# Nanobody mutations at a helical surface of a SnoaL-like protein

A helix-borne histidine stands out at the binding site on the target, a SnoaL-like domain-containing protein from Lentilactobacillus. In the starting design it lies against a phenylalanine, a leucine and a tryptophan of the nanobody. All structures and binding effects described here are computed, and only experiments could confirm them.

Target sequence: MSEKEQTINQYFQLSDQASKSQAALHSIIELFADDAEIFGATGETCAGTKAITNFFTDFFNRNVKLKHLCHVFMADNHYKAEWAVSGQKKTGDLFALHGYDTYEFDSTNHIKYLKVTIAN

Starting nanobody: QVQLVESGGGLVQAGGSLRLSCTASGRISDIYDMAWFRQAPGKEREFLATVFWKDGDTYYMDSVKGRFTISRDKGKNTVYLQMDSLKPEDTAVYYCTASDSSKARTLYWGQGTQVTVSS

Structure prediction before any mutation:
Amino acid sequence: MSEKEQTINQYFQLSDQASKSQAALHSIIELFADDAEIFGATGETCAGTKAITNFFTDFFNRNVKLKHLCHVFMADNHYKAEWAVSGQKKTGDLFALHGYDTYEFDSTNHIKYLKVTIAN
Amino acid sequence: QVQLVESGGGLVQAGGSLRLSCTASGRISDIYDMAWFRQAPGKEREFLATVFWKDGDTYYMDSVKGRFTISRDKGKNTVYLQMDSLKPEDTAVYYCTASDSSKARTLYWGQGTQVTVSS
Repeated sequence: MSEKEQTINQYFQLSDQASKSQAALHSIIELFADDAEIFGATGETCAGTKAITNFFTDFFNRNVKLKHLCHVFMADNHYKAEWAVSGQKKTGDLFALHGYDTYEFDSTNHIKYLKVTIAN
Repeated sequence: QVQLVESGGGLVQAGGSLRLSCTASGRISDIYDMAWFRQAPGKEREFLATVFWKDGDTYYMDSVKGRFTISRDKGKNTVYLQMDSLKPEDTAVYYCTASDSSKARTLYWGQGTQVTVSS
């Protein structure tokens, strides 16, 4: 398993704990390069450590339980993940989603680009 | 002001065991969870495991699941990491952290303790 595949698997493992664990939240943010960009499924974007920190902090404040399955693969010269998640919002509402991520990494094995797409 | 003090690091042969401990003191009134990280030479710091203070629930990353056990003693504000079946790749500085449920987004760090596993 490559270092990049390991990083993506860690991202999903940490995502399952970051609503409850400040250590996990800290760790997920550290996977990203200082100049990283995230492109969300609805067209939202965030760039740089401050925006990414706020993005994940707000996300995990709203979503109090998460359980991901993921499959990491290569396509079109990018690392990608197909994922499925079940979750519970802070309001109590349950949800399930299916989607795909596309990743790019910098030379130090930090995520520099993440694009999230929700599947139908 | 919060202080975290790790102890229990050292040199051990592959296949051996060590127990780390970390005690929180100072103005930490409501510990939410305590956790262990490590940083191996030339590697990024890695989250390993956490224990939630109120109910004692635990979570482990796959890299250590089955070999490491995190536990706590609430009366001593102390977290432990029992490390069994140690491998040379477990060589790292090990750090403990504590979060405070009354202070959002605050994570306190210890100074670290060295663990060296010889082949």

Residues are numbered sequentially along each chain, not by an antibody scheme. The histidine, target His26, follows a loop and helix start formed by Ser19 to Ala23, which all three of the binder's complementarity-determining regions (CDRs) approach. The binder's framework also covers target Gln10, Gln13 and Leu14. Each mutant is made from, and compared with, the best design so far.

Mutant 1. D33Y, in CDR1, is predicted to be strongly deleterious. Binder Asp33 hydrogen-bonds to target Ser21, and with tyrosine no reliable complex is obtained. The ring probably cannot fit where the short carboxylate meets the loop.

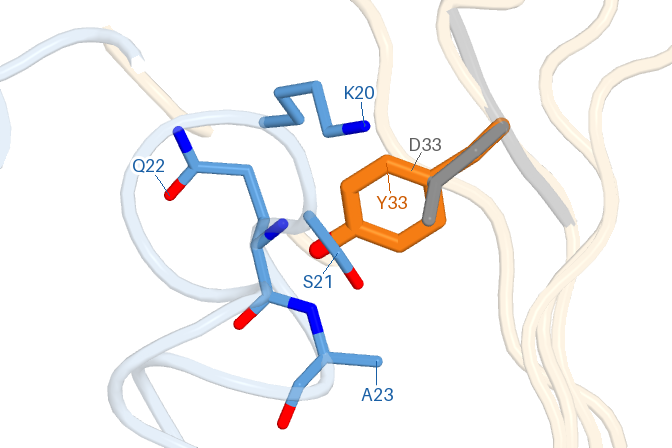
D33Y overlaid on the earlier pose near target Lys20 to Ala23, with the old side chain gray, the new one orange and target residues blue. Dashes in these pictures mark polar contacts in a single prediction; some don't hold up in repeat predictions, and the text doesn't count them.

Mutant 2. T97E, at the base of CDR3, is expected to hurt severely. Binder Thr97 only grazes target Ala23, and the mutant has no well-defined binding mode. Glutamate may bury a charge beside a methyl group that cannot compensate for it.

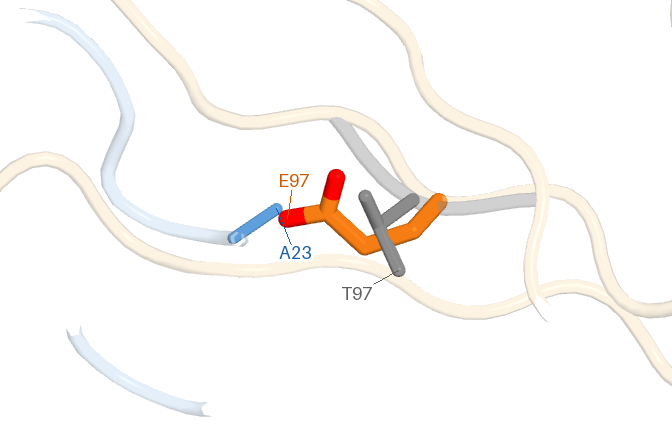
T97E beside target Ala23.

Mutant 3. Y59N, in CDR2, is predicted to be neutral and is not kept. Binder Tyr59 hydrogen-bonds to the side chain and backbone of target Gln13 and rests against Gln17, whereas asparagine merely brushes Gln17. Binder Asp62 gains a backbone hydrogen bond with Gln13, while binder Glu44 and Arg105 lose their contacts with target His110 and Asp58, respectively. The tyrosine's hydrogen bonds appear dispensable.

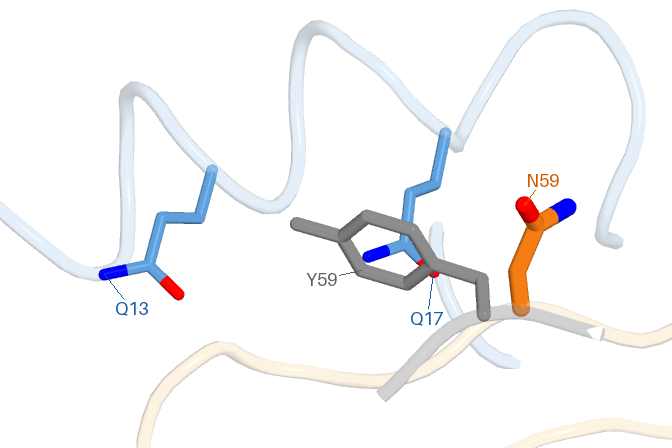
Y59N with target Gln13 and Gln17.

Mutant 4. L107W, in CDR3, is predicted to be highly deleterious. Binder Leu107 nestles among target Gln22, Ala23 and His26, and the tryptophan mutant cannot be placed with confidence. The indole is probably too large for this space.

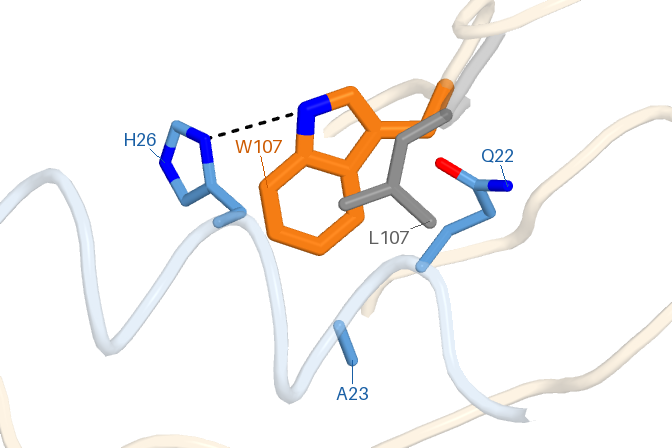
L107W among target Gln22, Ala23 and His26.

Mutant 5. R105F, in CDR3, is expected to make little difference and is set aside. Binder Arg105 contacts target Thr57 and forms a salt bridge with Asp58. Phenylalanine instead lies against target Leu25, His26, Ile29 and Thr53, and its backbone hydrogen-bonds to Gln22. The new contacts may roughly offset the lost charge pair.

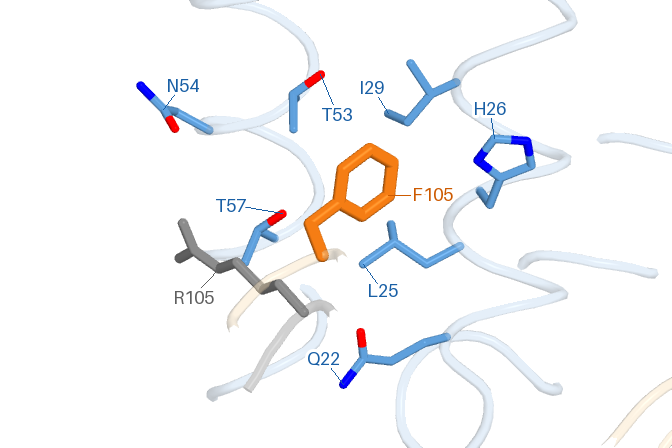
R105F with target Gln22, Leu25, His26, Ile29, Thr53 and Thr57.

Mutant 6. T50R, in CDR2, is expected to hurt greatly. Binder Thr50 makes marginal contact with target Ser21, and arginine leaves the complex without a dependable pose. A long, charged side chain likely crowds the target loop.

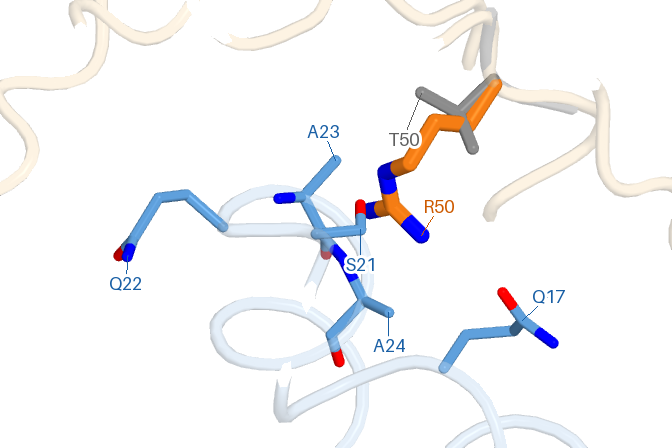
T50R overlaid on the earlier pose near target Gln17 and Ser21 to Ala24.

Mutant 7. L107Y is predicted to be strongly deleterious. No credible arrangement replaces the leucine's packing against target Gln22, Ala23 and His26. As with tryptophan, a rigid aromatic ring seems to exceed the room available.

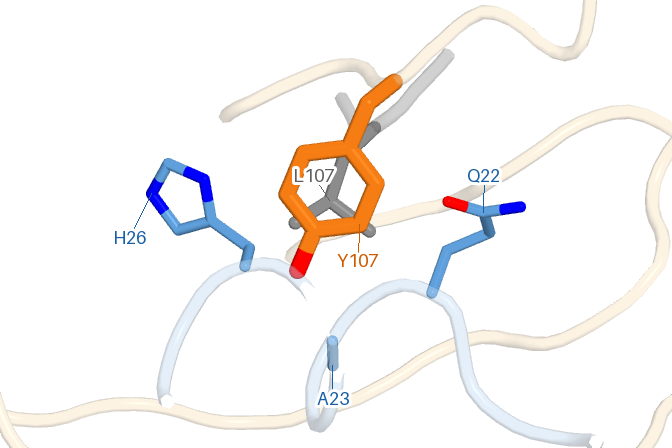
L107Y among target Gln22, Ala23 and His26.

Mutant 8. R105Q/L107I is predicted to be neutral, so the starting design stands. Binder Gln105 gives up the salt bridge to target Asp58 but hydrogen-bonds to Thr57 and touches Thr53. Binder Ile107 retains target Gln22 and His26 and loses Ala23. A side chain of leucine's size appears acceptable, at least in this pairing.

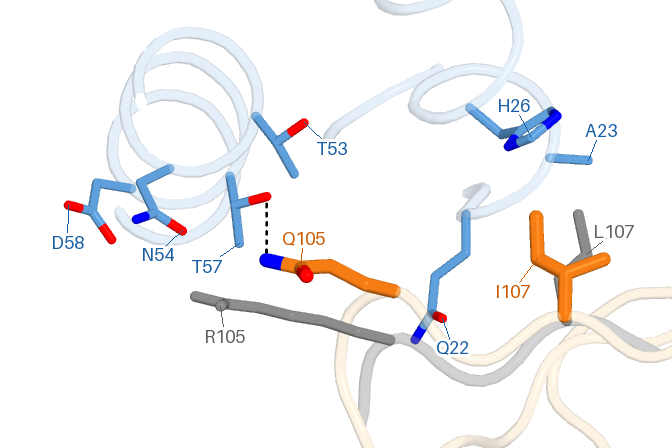
R105Q/L107I with target Gln22, Ala23, His26, Thr53, Thr57 and Asp58.

Mutant 9. R105G is predicted to be beneficial and is carried forward. The arginine's contacts with target Thr57 and Asp58 disappear, and the glycine backbone hydrogen-bonds to target Gln22 and His26. In CDR1, binder Tyr32 now meets Gln22, and Asp33 bonds to that residue's backbone. Glycine's small size and flexibility plausibly let the main chain settle against the helix.

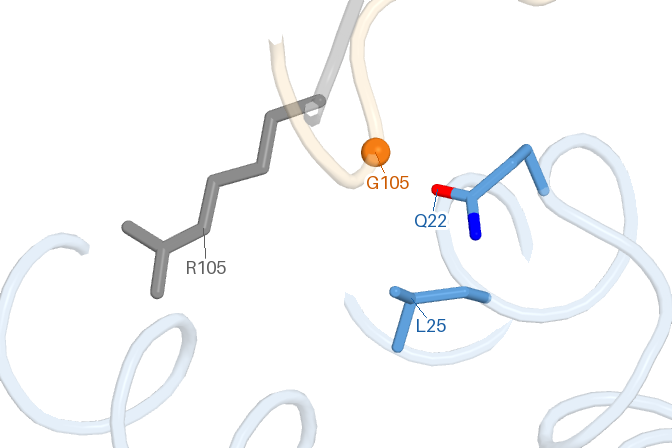
R105G near target Gln22 and Leu25, with the old binder overlaid on the new pose.

Mutant 10. T50A/D57E, both in CDR2, is expected to hurt severely. Binder residue 50 trades a glancing contact with target Ser21 for packing against Ala23, while residue 57 loses its salt bridge to target Lys20. The nanobody shifts, bringing its Tyr32 against Lys20 but separating its Phe52 from Ser21. Hydrogen bonds from binder Tyr59 to target Gln13 and from binder Gly105 to target His26 also break. Neither mutation can be blamed alone.

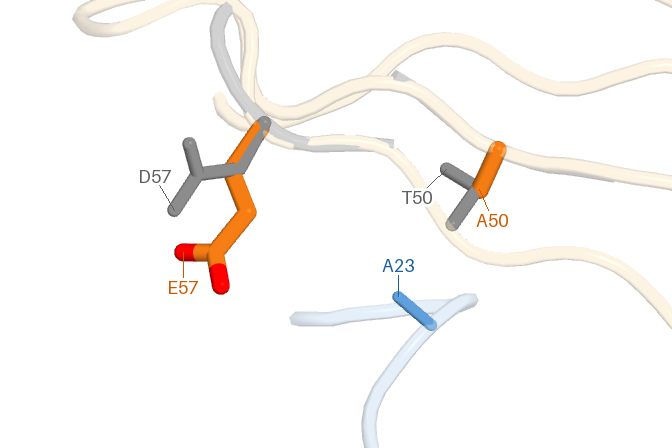
T50A/D57E with target Ala23, the old binder overlaid on the new pose.

Mutant 11. Y59V is predicted to be deleterious. Valine keeps contact with target Gln17 but cannot hydrogen-bond to Gln13. Binder Asp33 loses its packing against target Ser21, and binder Phe47 gains target Ala24. Because Y59N also removes the Gln13 bond and is neutral in the starting design, valine's branched, nonpolar shape or the changed background may matter more than that bond.

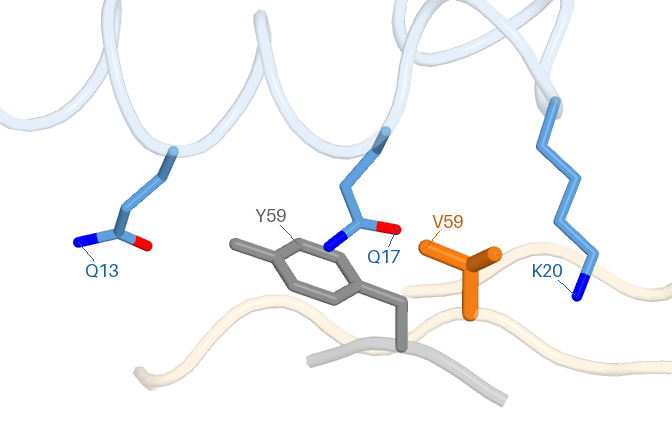
Y59V with target Gln13, Gln17 and Lys20.

Mutant 12. A104M, in CDR3, is expected to hurt. Binder Ala104 sits against target Thr57, whereas methionine reaches Asn61. A salt bridge appears between binder Arg45 and target Glu30, but binder Gly105 loses its hydrogen bond to target His26. The longer side chain may displace the neighboring backbone.

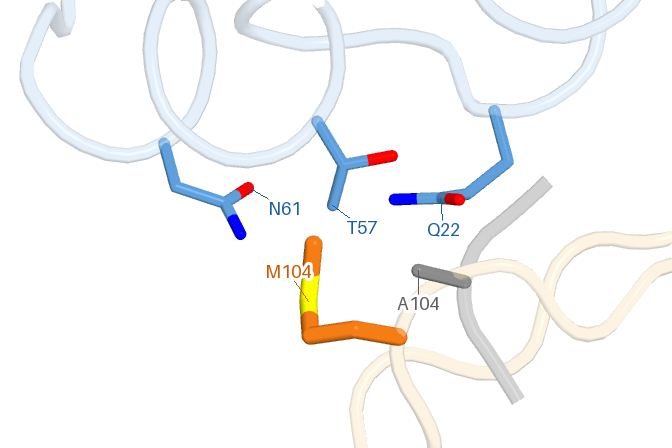
A104M with target Gln22, Thr57 and Asn61.

Mutant 13. D33I/G105I is predicted to be highly deleterious. The original residues together hydrogen-bond to target Ser21, Gln22 and His26, and the mutant yields no trustworthy complex. Isoleucine lacks aspartate's polar group and glycine's flexibility, so either mutation, or both, could be responsible.

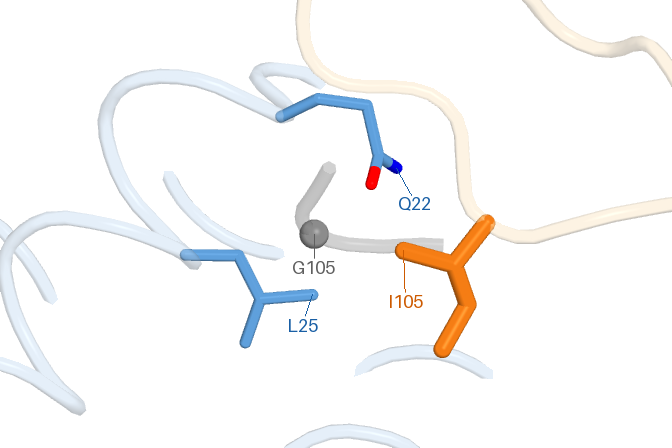
G105I overlaid on the earlier pose near target Gln22 and Leu25.

Mutant 14. A104H is predicted to be deleterious. Histidine preserves the contact with target Thr57 and adds a hydrogen bond to Asn61, yet the bond from binder Gly105 to target His26 is again lost. Both larger residues at 104 share this loss, suggesting that the backbone's fit outweighs their added contacts.

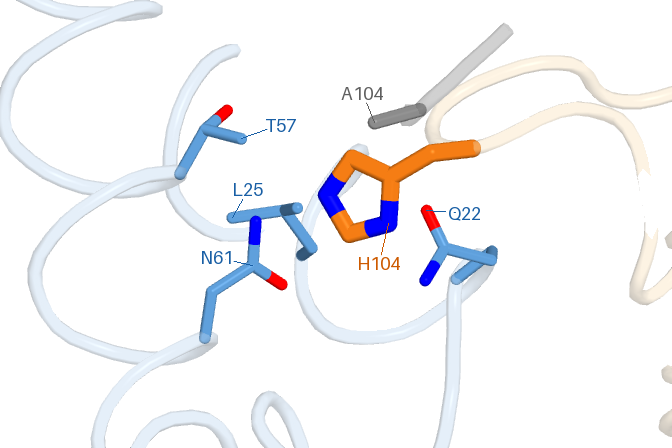
A104H with target Gln22, Leu25, Thr57 and Asn61.

Mutant 15. F52Q, in CDR2, is expected to help and joins R105G in the best design so far. Binder Phe52 lies against target Lys20 and Ser21, while glutamine only skims Lys20. Binder Tyr32 gains contact with Lys20, and at target Gln13 a backbone hydrogen bond from binder Asp62 appears as the bond from Tyr59 goes. A flexible amide may suit this polar loop, although the contacts do not clearly explain the gain.

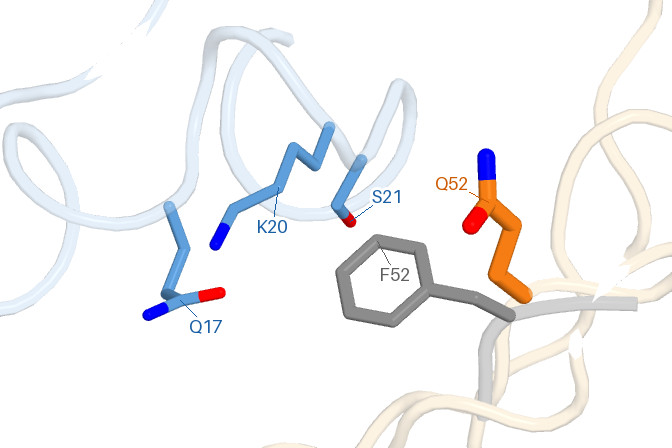
F52Q with target Gln17, Lys20 and Ser21.

Mutant 16. L107R is expected to hurt greatly. Leucine still fits among target Gln22, Ala23 and His26, whereas the arginine mutant finds no convincing placement. Excess size is again a likely cause, here compounded by charge.

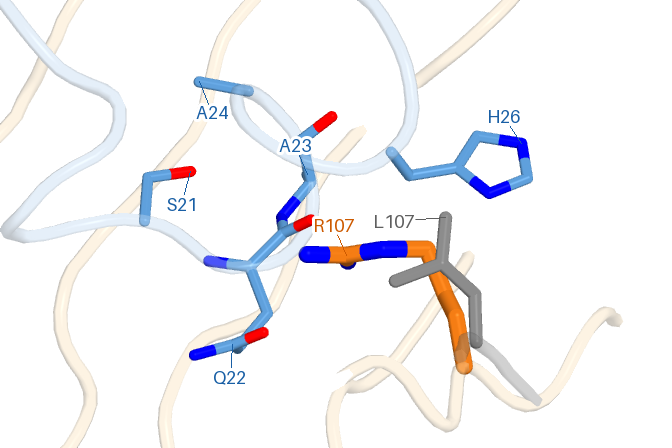
L107R overlaid on the earlier pose near target Ser21 to Ala24 and His26.

Mutant 17. Y32E/L107I is predicted to be neutral and is not retained. Glutamate at binder position 32 scarcely reaches target Lys20 and Gln22, which the tyrosine ring covers, and Ile107 again loses target Ala23. These contacts seem expendable, unless the two mutations compensate for each other.

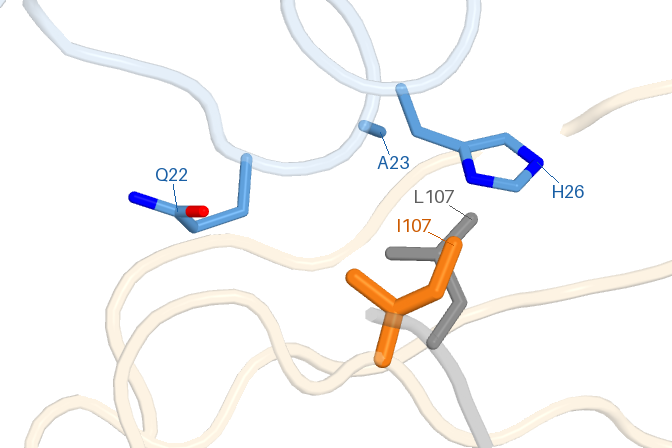
L107I among target Gln22, Ala23 and His26.

Mutant 18. S99M, in CDR3, is predicted to be strongly deleterious. Binder Ser99 abuts target Gln22, and with methionine the binding mode becomes uncertain. There is probably too little space for a long side chain.

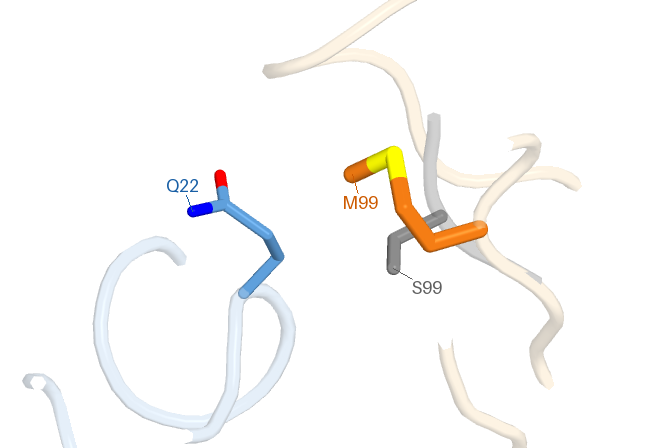
S99M beside target Gln22.

Mutant 19. D57E/S99G is predicted to be beneficial, and both mutations are kept. Binder Asp57 has no stable target contact in this background, whereas the longer glutamate forms a salt bridge with target Lys20. Binder Gly99 only lightly touches target Gln22, and binder Asp62 loses its packing and backbone bond with target Gln13. The charge pair, extra room at Gln22, or both may account for the gain. D57E forms no such bridge alongside T50A, so its contribution may depend on context.

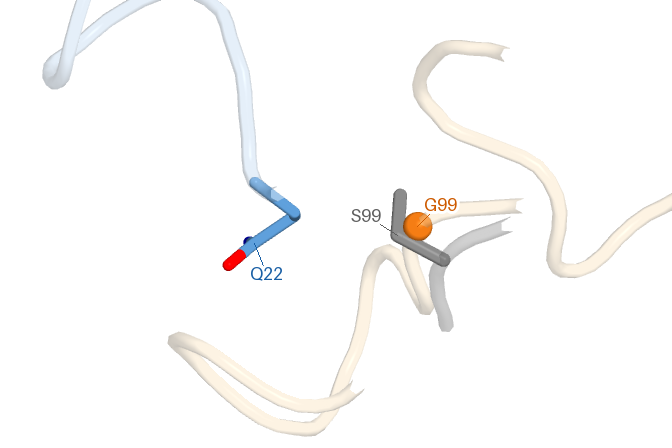
S99G beside target Gln22.

The best design overall is F52Q/D57E/S99G/R105G. It is predicted to be far better than the starting nanobody, and its interface is modelled with confidence.

Final nanobody: QVQLVESGGGLVQAGGSLRLSCTASGRISDIYDMAWFRQAPGKEREFLATVQWKDGETYYMDSVKGRFTISRDKGKNTVYLQMDSLKPEDTAVYYCTAGDSSKAGTLYWGQGTQVTVSS

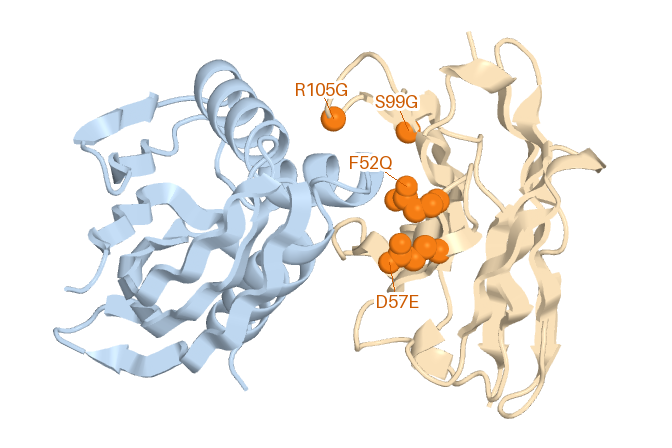
The final complex, with the target pale blue, the binder pale orange and the F52Q/D57E/S99G/R105G positions as orange spheres.

The predictions favor a binder that closely approaches the target from Ser21 to His26. Binder Asp33 hydrogen-bonds to target Ser21 and the Gln22 backbone, while the binder's main chain at Gly105 bonds to Gln22 and His26. Small residues at binder positions 99, 104 and 105 suit this approach, as does a leucine-sized aliphatic side chain at 107. At target Lys20, the favored design offers polar partners: Gln52 bonds to the lysine's backbone, and Glu57 pairs with its charge. Binder Tyr59 rests on target Gln17. Framework residues Phe37, Phe47, Met61 and Trp109 supply nonpolar packing across target Leu14, Ala23 and His26, although no mutant tests them.

The predictions disfavor bulky replacements at binder positions 33, 50, 99 and 104, aromatic residues or arginine at 107, glutamate at 97 and valine at 59. Against this surface, they favor leaving room for backbone hydrogen bonds over enlarging side chains at the center of the interface.